# A nanobody against a methionine-rich face of a bacterial SCP2 domain

Exposed methionines offer a binder flexible, nonpolar surface but little opportunity for strong hydrogen bonds. On this bacterial SCP2 sterol-binding domain-containing protein, they lie on helices with a valine and a phenylalanine, bordered by asparagines and acidic residues. A binder has to cover the oily patch while accommodating its polar rim.

Target sequence: MSEVSELFDQMASRFDADEWGGTEATMEFNITGDDGGTWTAHIEDGSLRVEEGPAEEPTMSLTCSAEDFVKIANGELNGVNAFMMGKLKIDGEMSLAMKLQTLLS

Starting binder, a 122-residue nanobody (VHH): QVQLQESGGGLVQAGGSLRLSCAASGNLSGILLAGWYRQAPGKEREFVAGIDSDGDTYYADSVKGRFTISRDNAKNTVYLQMNSLKPEDTAVYYCAVYVLDEARGNRVRKYWGQGTQVTVSS

Co-folded model of the target and the binder:
Amino acid sequence: MSEVSELFDQMASRFDADEWGGTEATMEFNITGDDGGTWTAHIEDGSLRVEEGPAEEPTMSLTCSAEDFVKIANGELNGVNAFMMGKLKIDGEMSLAMKLQTLLS
Amino acid sequence: QVQLQESGGGLVQAGGSLRLSCAASGNLSGILLAGWYRQAPGKEREFVAGIDSDGDTYYADSVKGRFTISRDNAKNTVYLQMNSLKPEDTAVYYCAVYVLDEARGNRVRKYWGQGTQVTVSS
């Protein structure tokens, strides 16, 4: 199991319904590189569901290399810094991206 | 629409200091991030420094400890204080802002200034 897939498996245990309550989102993660892949996180009714594969109509899509994604999750690379450097590309609702750190770390 | 006007560039000797300013005007609602980028001849534009709406700051490794980004919300102006300048800092410096476009599904739009030249002589 790659470090990337492990982060997605752990995402549910980090989910805080109080922080995400009232949020409905479909967040597509396009992780590039050898350990990459595509995952979709669904947030609805105060719960989180993560599945492999793309979303039909994501509210937000994130593209990032596997290496940088792991560094962001580990705190070695700040997510806003990565975004401004172009290492982390966001399409859609940017407000969702600002909350993503709580799901990764 | 956001308009950005940079100022403060110029020629300075190595070890010197400059302060860049970026004045923003137009529809300033929804600004999430503001920052500075630079482009040296023959190189790609690179991130230098950023500041978010909460006032948190972000820096490229090459400028940490030498450059400081700040803002004055009353003047809608972002500053870059550049200390201990090196010839390698020579570039055109661009201000940028990232604006949340609520009418287009909360997508982020990026606006650029015209750029100001910074030249550091040895």

Numbering is sequential along each chain, with no antibody scheme. All structures and outcomes are computed, and none has been checked by experiment.

In the starting complex, binder Leu33 and Tyr98 rest on target Phe83 and Met84, while binder Leu32 and Val108 meet target Met94. At the rim, binder Tyr58 lies against target Asn78 and Val80, and binder Arg107 forms a salt bridge with target Asp91. Every edit is made in the binder, and each mutant is compared with the baseline, the best design up to that point.

## The helical patch and its edges

The first mutant combines Tyr59 to Phe, Tyr98 to Glu and Gly105 to Leu, and is predicted to bind far worse. No reliable complex emerges. Tyr98, in CDR3, normally covers target Phe83 and Met84, where a carboxylate would probably be costly to bury. Tyr59 bonds to target Asn81 through its backbone, which Phe could in principle still do.

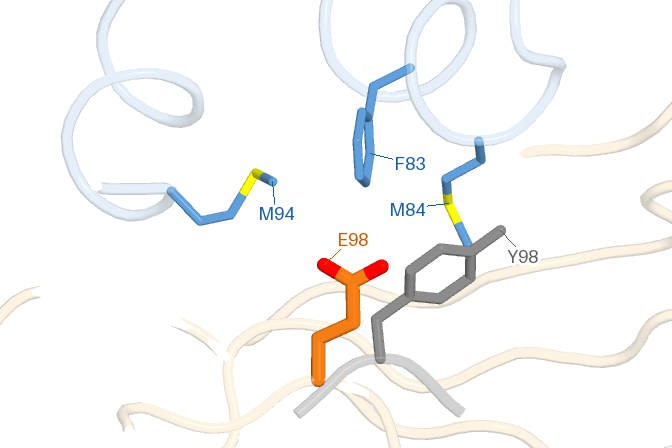
Tyr98 to Glu beside target Phe83, Met84 and Met94, with the old side chain gray, the new one orange and target residues blue. Only one of the repeated predictions is pictured each time, with dashes for its possible hydrogen bonds; the text goes by what most predictions agree on, which may be fewer bonds.

Gly35 to Asn, Tyr98 to Leu, Gly105 to Leu and Val108 to Ile together underperform badly in silico. The binding mode is again unresolved. Leu98 and Ile108 stay nonpolar but change shape, while Asn35 adds a polar side chain where glycine just grazes target Met84. Any of these could spoil the fit.

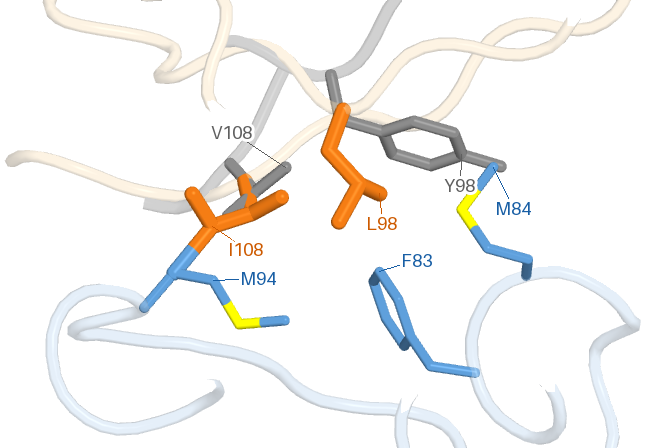
Tyr98 to Leu and Val108 to Ile, with target Phe83, Met84 and Met94.

With Tyr58 to Ala and Gly105 to Asn, the design comes out far behind in the prediction. Its placement is too uncertain to read contacts from. Alanine removes the CDR2 ring lying on target Asn78 and Val80, and asparagine replaces a flexible glycine near target Gly92 and Glu93. Their effects cannot be separated.

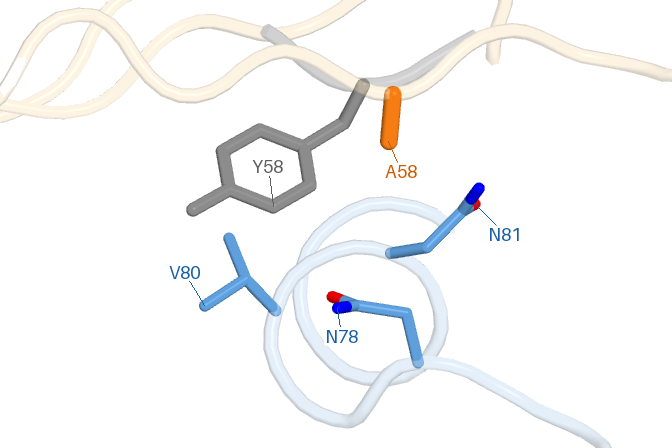
Tyr58 to Ala, overlaid on the baseline pose, with target Asn78, Val80 and Asn81.

The mutant carrying Leu28 to Ile, Leu32 to Phe and Gly105 to Arg is predicted to bind better. Phe32, in CDR1, keeps leucine's contact with target Met94, and binder Leu100 now reaches that methionine too. Aromatic rings pair well with methionine, which may help. Arg105 brings a complementary charge toward target Glu93 but only brushes it, and position 28 has no consistent contact before or after. All three edits enter the baseline.

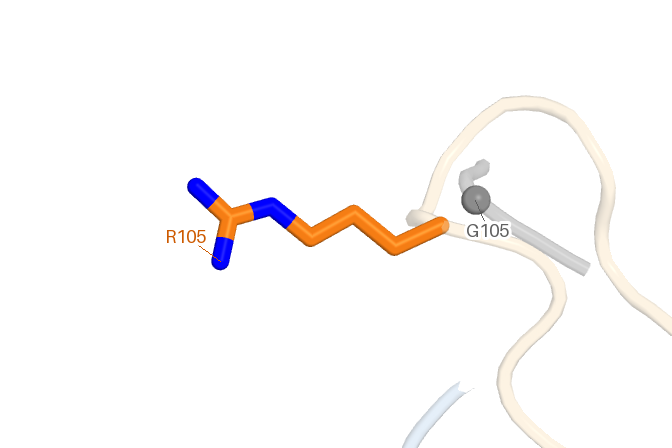
Gly105 to Arg, with no target residue near enough to be drawn.

Tyr58 to Phe, Arg105 to Pro and Arg107 to Ser leave the design far behind in the prediction. Phe58 keeps target Asn78 and Val80 and adds Asn81, but binder Tyr59 loses its backbone bond to Asn81, and binder Leu100 leaves target Met94. Although both arginines touch the target only lightly in this baseline, their removal may weaken attraction to the acidic rim.

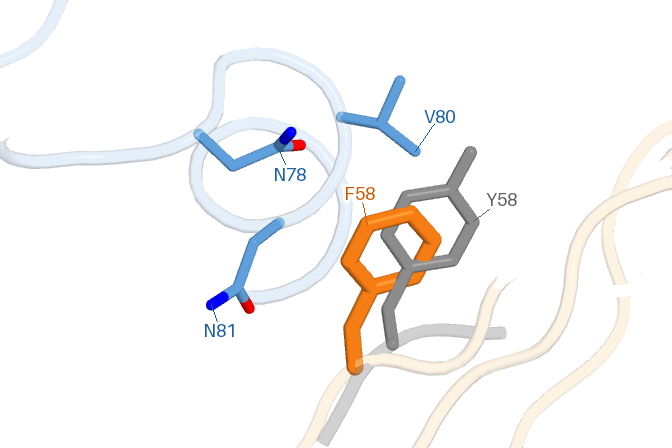
Tyr58 to Phe, with target Asn78, Val80 and Asn81.

## CDR1, CDR2 and the surface around target Met84

A mutant with Leu33 to Gln, Gly50 to Val, Tyr58 to Asn and Arg105 to Leu is predicted to bind much worse. It has no dependable docked structure. Gln33 would bring an amide to the nonpolar cluster of target Val80, Phe83 and Met84, and Val50 would add bulk close to Met84. Both are plausible liabilities.

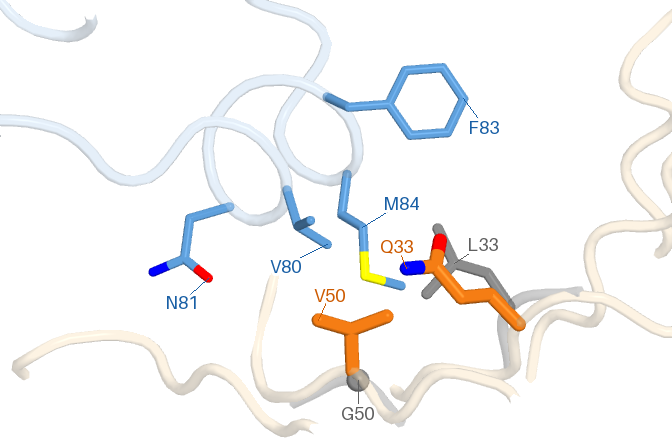
Leu33 to Gln and Gly50 to Val, superposed on the baseline pose, with target Val80, Asn81, Phe83 and Met84.

Leu33 to Ala with Val108 to Ala outperforms the baseline in silico. Ala33 retains only target Met84 from leucine's cluster, and Ala108 still touches target Met94. Meanwhile, binder Phe32 gains target Phe83 and binder Leu100 gains target Met98, suggesting that smaller side chains let their neighbors settle closer. The gain comes despite lost contacts from binder Tyr37, Tyr58 and Tyr59 to target Met84, Val80 and Asn81, respectively.

Both alanines are carried forward. In this baseline, binder Arg105 and Arg107 form salt bridges with target Glu93 and Asp91, and binder Tyr58 hydrogen-bonds to target Asn78.

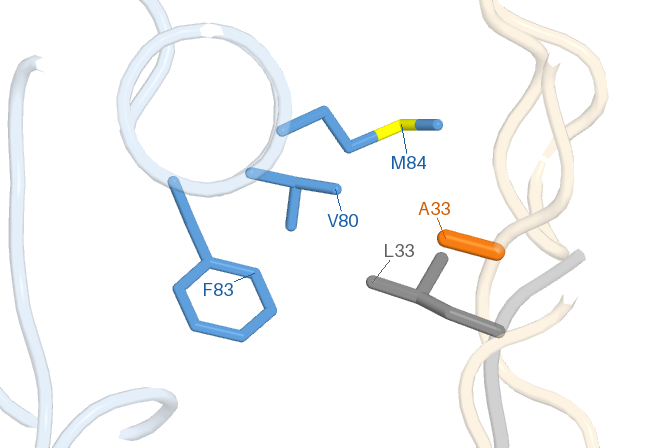
Leu33 to Ala, with target Val80, Phe83 and Met84.

The combination of Tyr58 to Phe, Asn106 to Asp and Ala108 to Asn is predicted to bind worse. Phe58 still packs but lacks the hydroxyl to bond with target Asn78. Positions 106 and 108 both disengage from target Met94, and binder Arg107 loses its salt bridge. A new hydrogen bond from binder Glu102 to target Ser95 evidently does not compensate for the loosened CDR3.

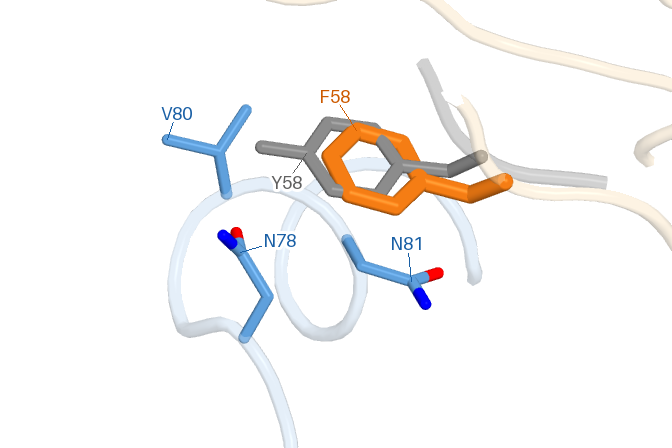
Tyr58 to Phe, shown with target Asn78, Val80 and Asn81.

Ala34 to Val, Gly50 to Asn, Tyr58 to Val and Tyr98 to Asp underperform by a wide margin in silico. The prediction settles on no trustworthy arrangement. Positions 34 and 50 both grow beside target Met84, Val58 cannot reproduce tyrosine's bond to target Asn78, and Asp98 puts charge where a ring covered nonpolar surface. No single cause can be assigned.

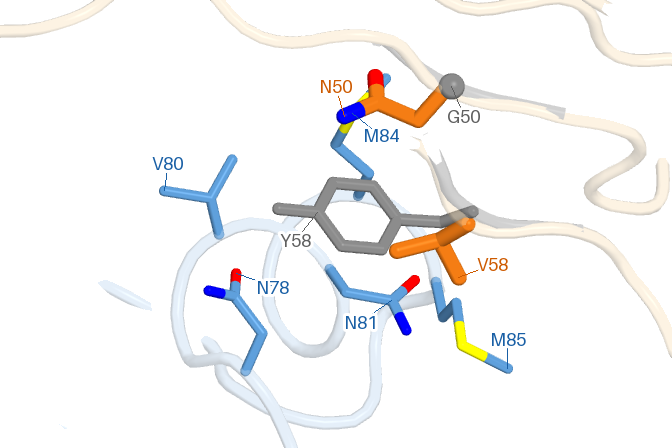
Tyr58 to Val and Gly50 to Asn, placed on the baseline pose, with target Asn78, Val80, Asn81, Met84 and Met85.

## CDR3 along target Met94 and the acidic rim

With Gly35 to Asp, Tyr58 to Gly, Leu100 to Phe and Asn106 to Ser, the mutant is predicted to bind far worse. Its contacts cannot be modelled reliably. In the baseline, Leu100 fits against target Met94 and Met98, and Asn106 bonds backbone to backbone with Met94. Reshaping both may disturb CDR3, though a charge at position 35 near target Met84 is also suspect.

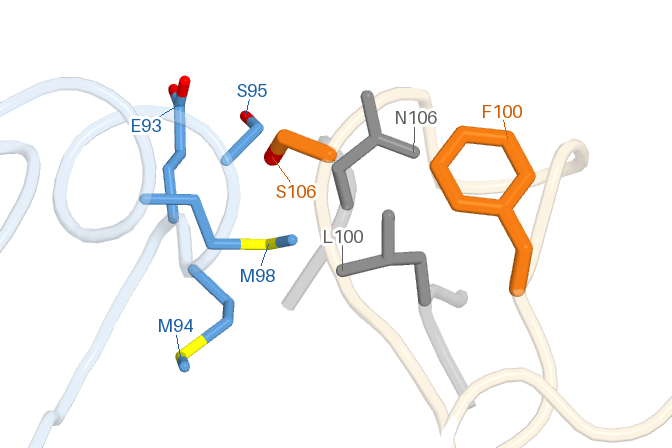
Asn106 to Ser and Leu100 to Phe, overlaid on the baseline pose, with target Glu93, Met94, Ser95 and Met98.

Tyr98 to Phe, Asn106 to Ser and Ala108 to Lys come out far behind in the prediction. Phe98 preserves the packing on target Phe83 and Met84, so the trouble may lie further along CDR3. Ser106 loses the backbone bond to target Met94, and Lys108 trades Met94 for a hydrogen bond to the backbone of target Ile90. Binder Leu100, Arg105 and Arg107 all lose contacts as well.

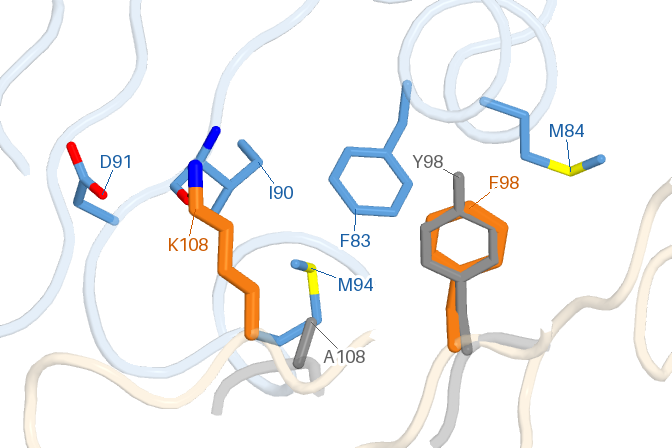
Ala108 to Lys and Tyr98 to Phe, with target Phe83, Met84, Ile90, Asp91 and Met94.

The mutant with Ala34 to Gln, Tyr58 to Pro, Tyr98 to Thr and Arg105 to Tyr underperforms severely in silico. Pro58 touches target Asn81 and Met84 but loses Asn78. The short Thr98 reaches target Phe83 without covering Met84, and neutral Tyr105 lies on target Glu93 without a salt bridge. Gln34 adds no substantial contact to offset these losses.

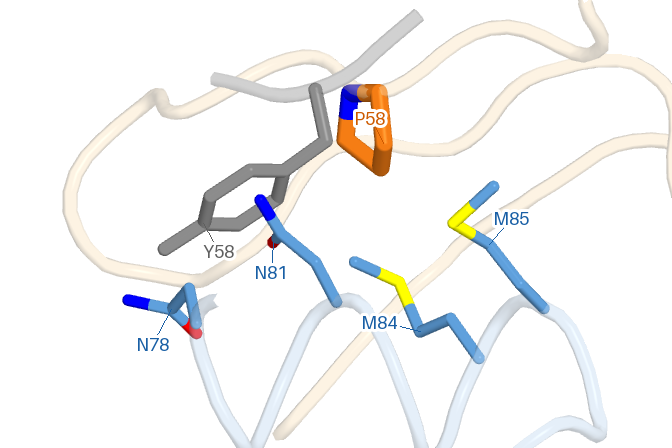
Tyr58 to Pro, with target Asn78, Asn81, Met84 and Met85.

## CDR2 and the asparagine rim

Tyr58 to Glu with Leu100 to Asp is predicted to bind much worse. Glu58 shifts from target Asn78 toward Met85 while keeping Asn81, and binder Asp52 and Asp56 gain hydrogen bonds to those asparagines. However, Asp100 loses target Met94, and binder Arg107 loses its salt bridge. Placing carboxylates against methionines probably costs more than the new bonds return.

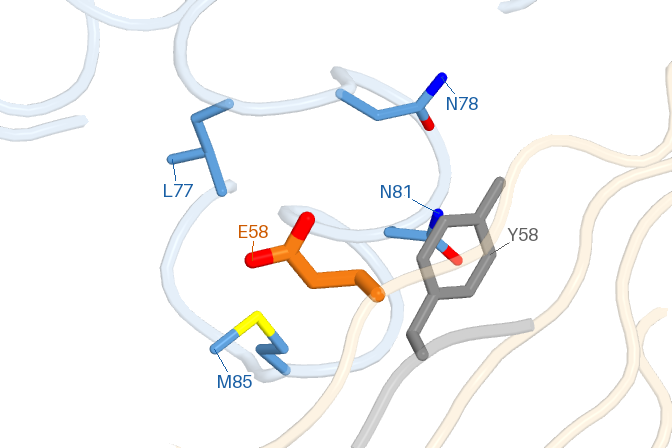
Tyr58 to Glu, with target Leu77, Asn78, Asn81 and Met85.

Phe32 to Asp, Tyr58 to Trp and Arg107 to Ser put the design far behind in the prediction. The binder shifts on the target. Of the ring's partners, target Phe83, Met94 and Met98, Asp32 keeps only the last. Trp58 loses target Asn78, Ser107 cannot form the salt bridge with target Asp91, and binder Asn106 loses its backbone bond to Met94. New packing by binder Tyr98 on these methionines appears insufficient.

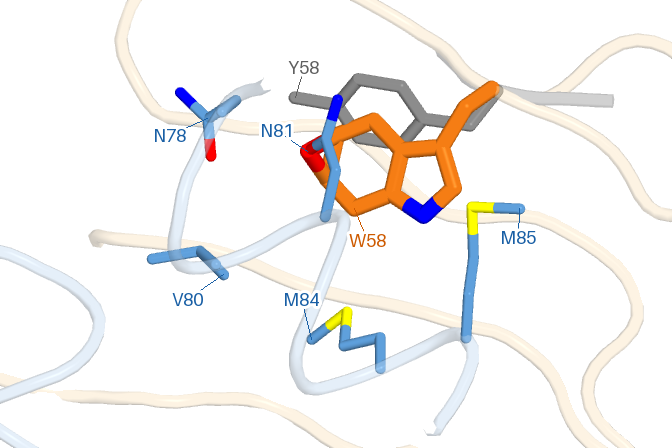
Tyr58 to Trp, with target Asn78, Val80, Asn81, Met84 and Met85.

Ala33 to Phe with Gly50 to Leu underperforms heavily in silico. No credible pose is found. Both edits replace very small residues beside target Met84 with large ones, so crowding is a likely explanation even though their nonpolar chemistry matches the patch.

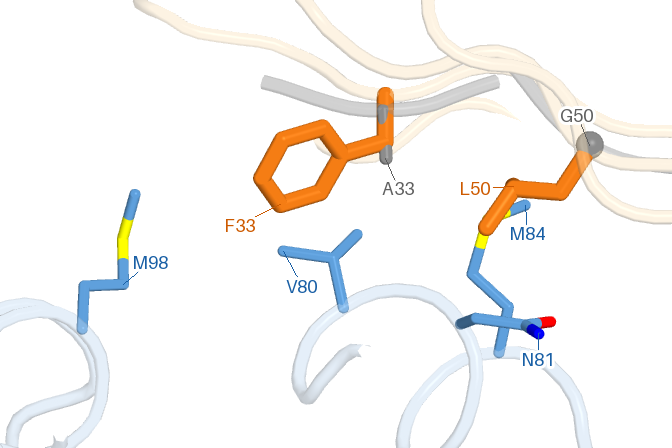
Ala33 to Phe and Gly50 to Leu, superposed on the baseline pose, with target Val80, Asn81, Met84 and Met98.

A mutant combining Ile31 to Val, Tyr58 to Ala, Glu102 to Pro and Lys110 to Asp comes out ahead in the prediction. Ala58 keeps only target Asn81, while binder Asp52 and Asp56 take over hydrogen bonding to target Asn78. Removing the ring may give these short side chains access.

The other edited positions make no steady contact before or after, so any contribution from them is unexplained by contacts. Ala58 also appeared in an unsuccessful mutant of the starting design, which suggests that its value depends on the surrounding sequence. All four edits pass into the baseline.

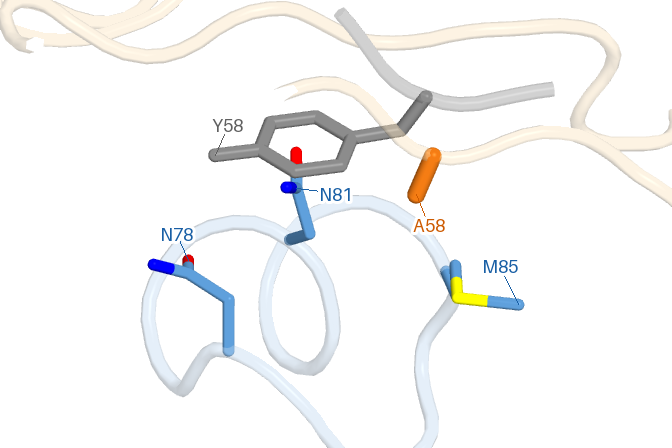
Tyr58 to Ala, with target Asn78, Asn81 and Met85.

Ala33 to Leu, Ala58 to Tyr, Arg105 to Gly and Ala108 to Leu are together predicted to bind far worse. Each enlarged side chain touches more of the target, with Leu33 reclaiming target Val80 and Phe83. Binder Phe32 loses those same residues, suggesting competition for one surface. Binder Asp52 also loses its bond to target Asn78, and Gly105 gives up the salt bridge with target Glu93.

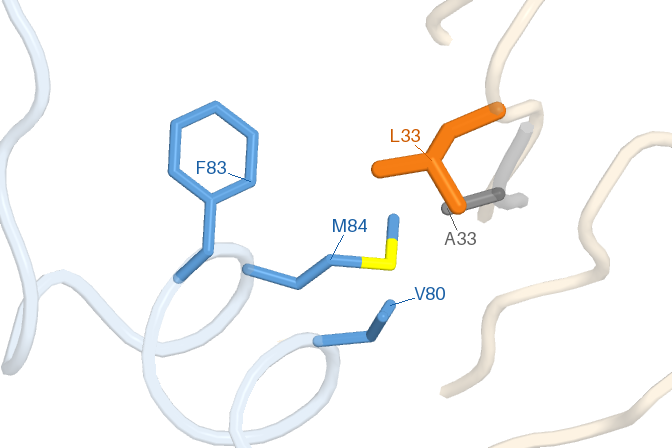
Ala33 to Leu, shown with target Val80, Phe83 and Met84.

Ile28 to Leu, Ala58 to Tyr, Arg105 to Gly and Ala108 to Val, all returns to starting residues, underperform in silico. Tyr58 regains its bond to target Asn78 and Val108 adds target Phe83. Against that, binder Asp52 loses Asn78 and Val80, binder Phe32 loses Val80, and the salt bridge to target Glu93 disappears. The deficit is smaller than in the preceding mutant, possibly because Ala33 remains.

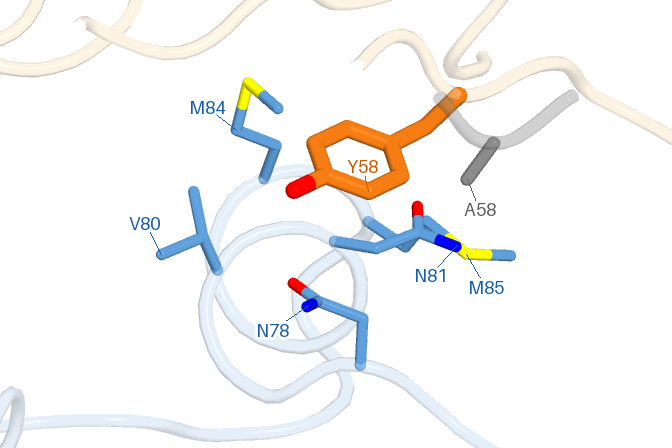
Ala58 to Tyr, with target Asn78, Val80, Asn81, Met84 and Met85.

Gly50 to Lys with Arg105 to Tyr comes out far behind in the prediction. Lys50 hydrogen-bonds to target Asn81 and packs on Met84, but binder Asp52 and Asp56 both lose target Asn78, as if the long side chain displaced them. Tyr105 only skims target Glu93, where arginine formed a salt bridge.

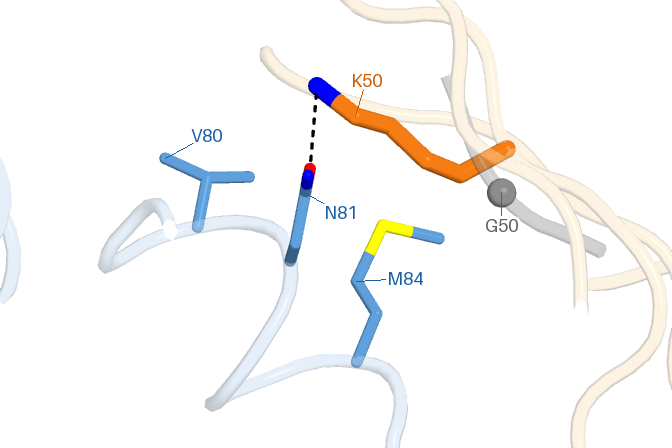
Gly50 to Lys, with target Val80, Asn81 and Met84.

## The complete interface

The best design carries Leu28 to Ile, Ile31 to Val, Leu32 to Phe, Leu33 to Ala, Tyr58 to Ala, Glu102 to Pro, Gly105 to Arg, Val108 to Ala and Lys110 to Asp. It is predicted to bind far better than the starting nanobody, with a confidently modelled interface.

Final sequence: QVQLQESGGGLVQAGGSLRLSCAASGNISGVFAAGWYRQAPGKEREFVAGIDSDGDTAYADSVKGRFTISRDNAKNTVYLQMNSLKPEDTAVYYCAVYVLDPARRNRARDYWGQGTQVTVSS

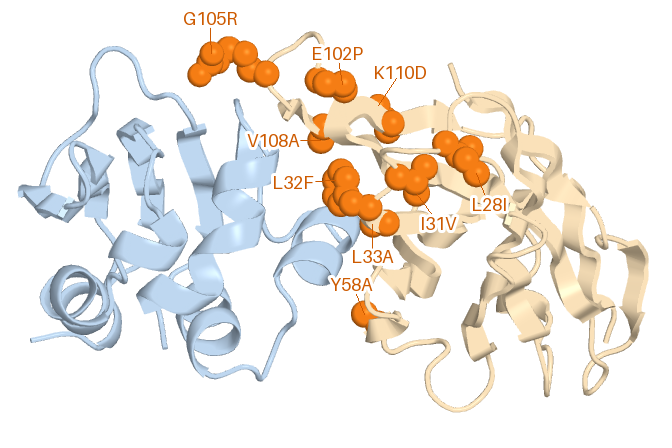
The final complex, with the target pale blue, the binder pale orange and side chains that differ from the start as orange spheres.

Because every mutant combines edits, the preferences at individual positions remain inferences. On the nonpolar patch, the predictions favor a few well-placed large side chains with small neighbors. Binder Phe32 spans target Val80, Phe83, Met94 and Met98, binder Tyr98 covers target Phe83 and Met84, and binder Leu100 meets target Met94 and Met98, with alanines at binder positions 33 and 108. In the framework, Phe47 rests on target Met84 and Met85, and Tyr37 bonds to the Met84 backbone.

At the rim, the predictions favor complementary polar groups. Binder Asp52 and Asp56 bond to target Asn78 alongside a small Ala58. Binder Arg105 and Arg107 pair with target Glu93 and Asp91, and binder Asn106 holds the backbone bond to target Met94.

The predictions disfavor acidic residues at binder positions 32, 98 and 100, added bulk at 34, 35 and 50 beside target Met84, and loss of the CDR3 arginines. Enlarging a side chain to gain contacts also tends to fare poorly when its neighbors lose theirs.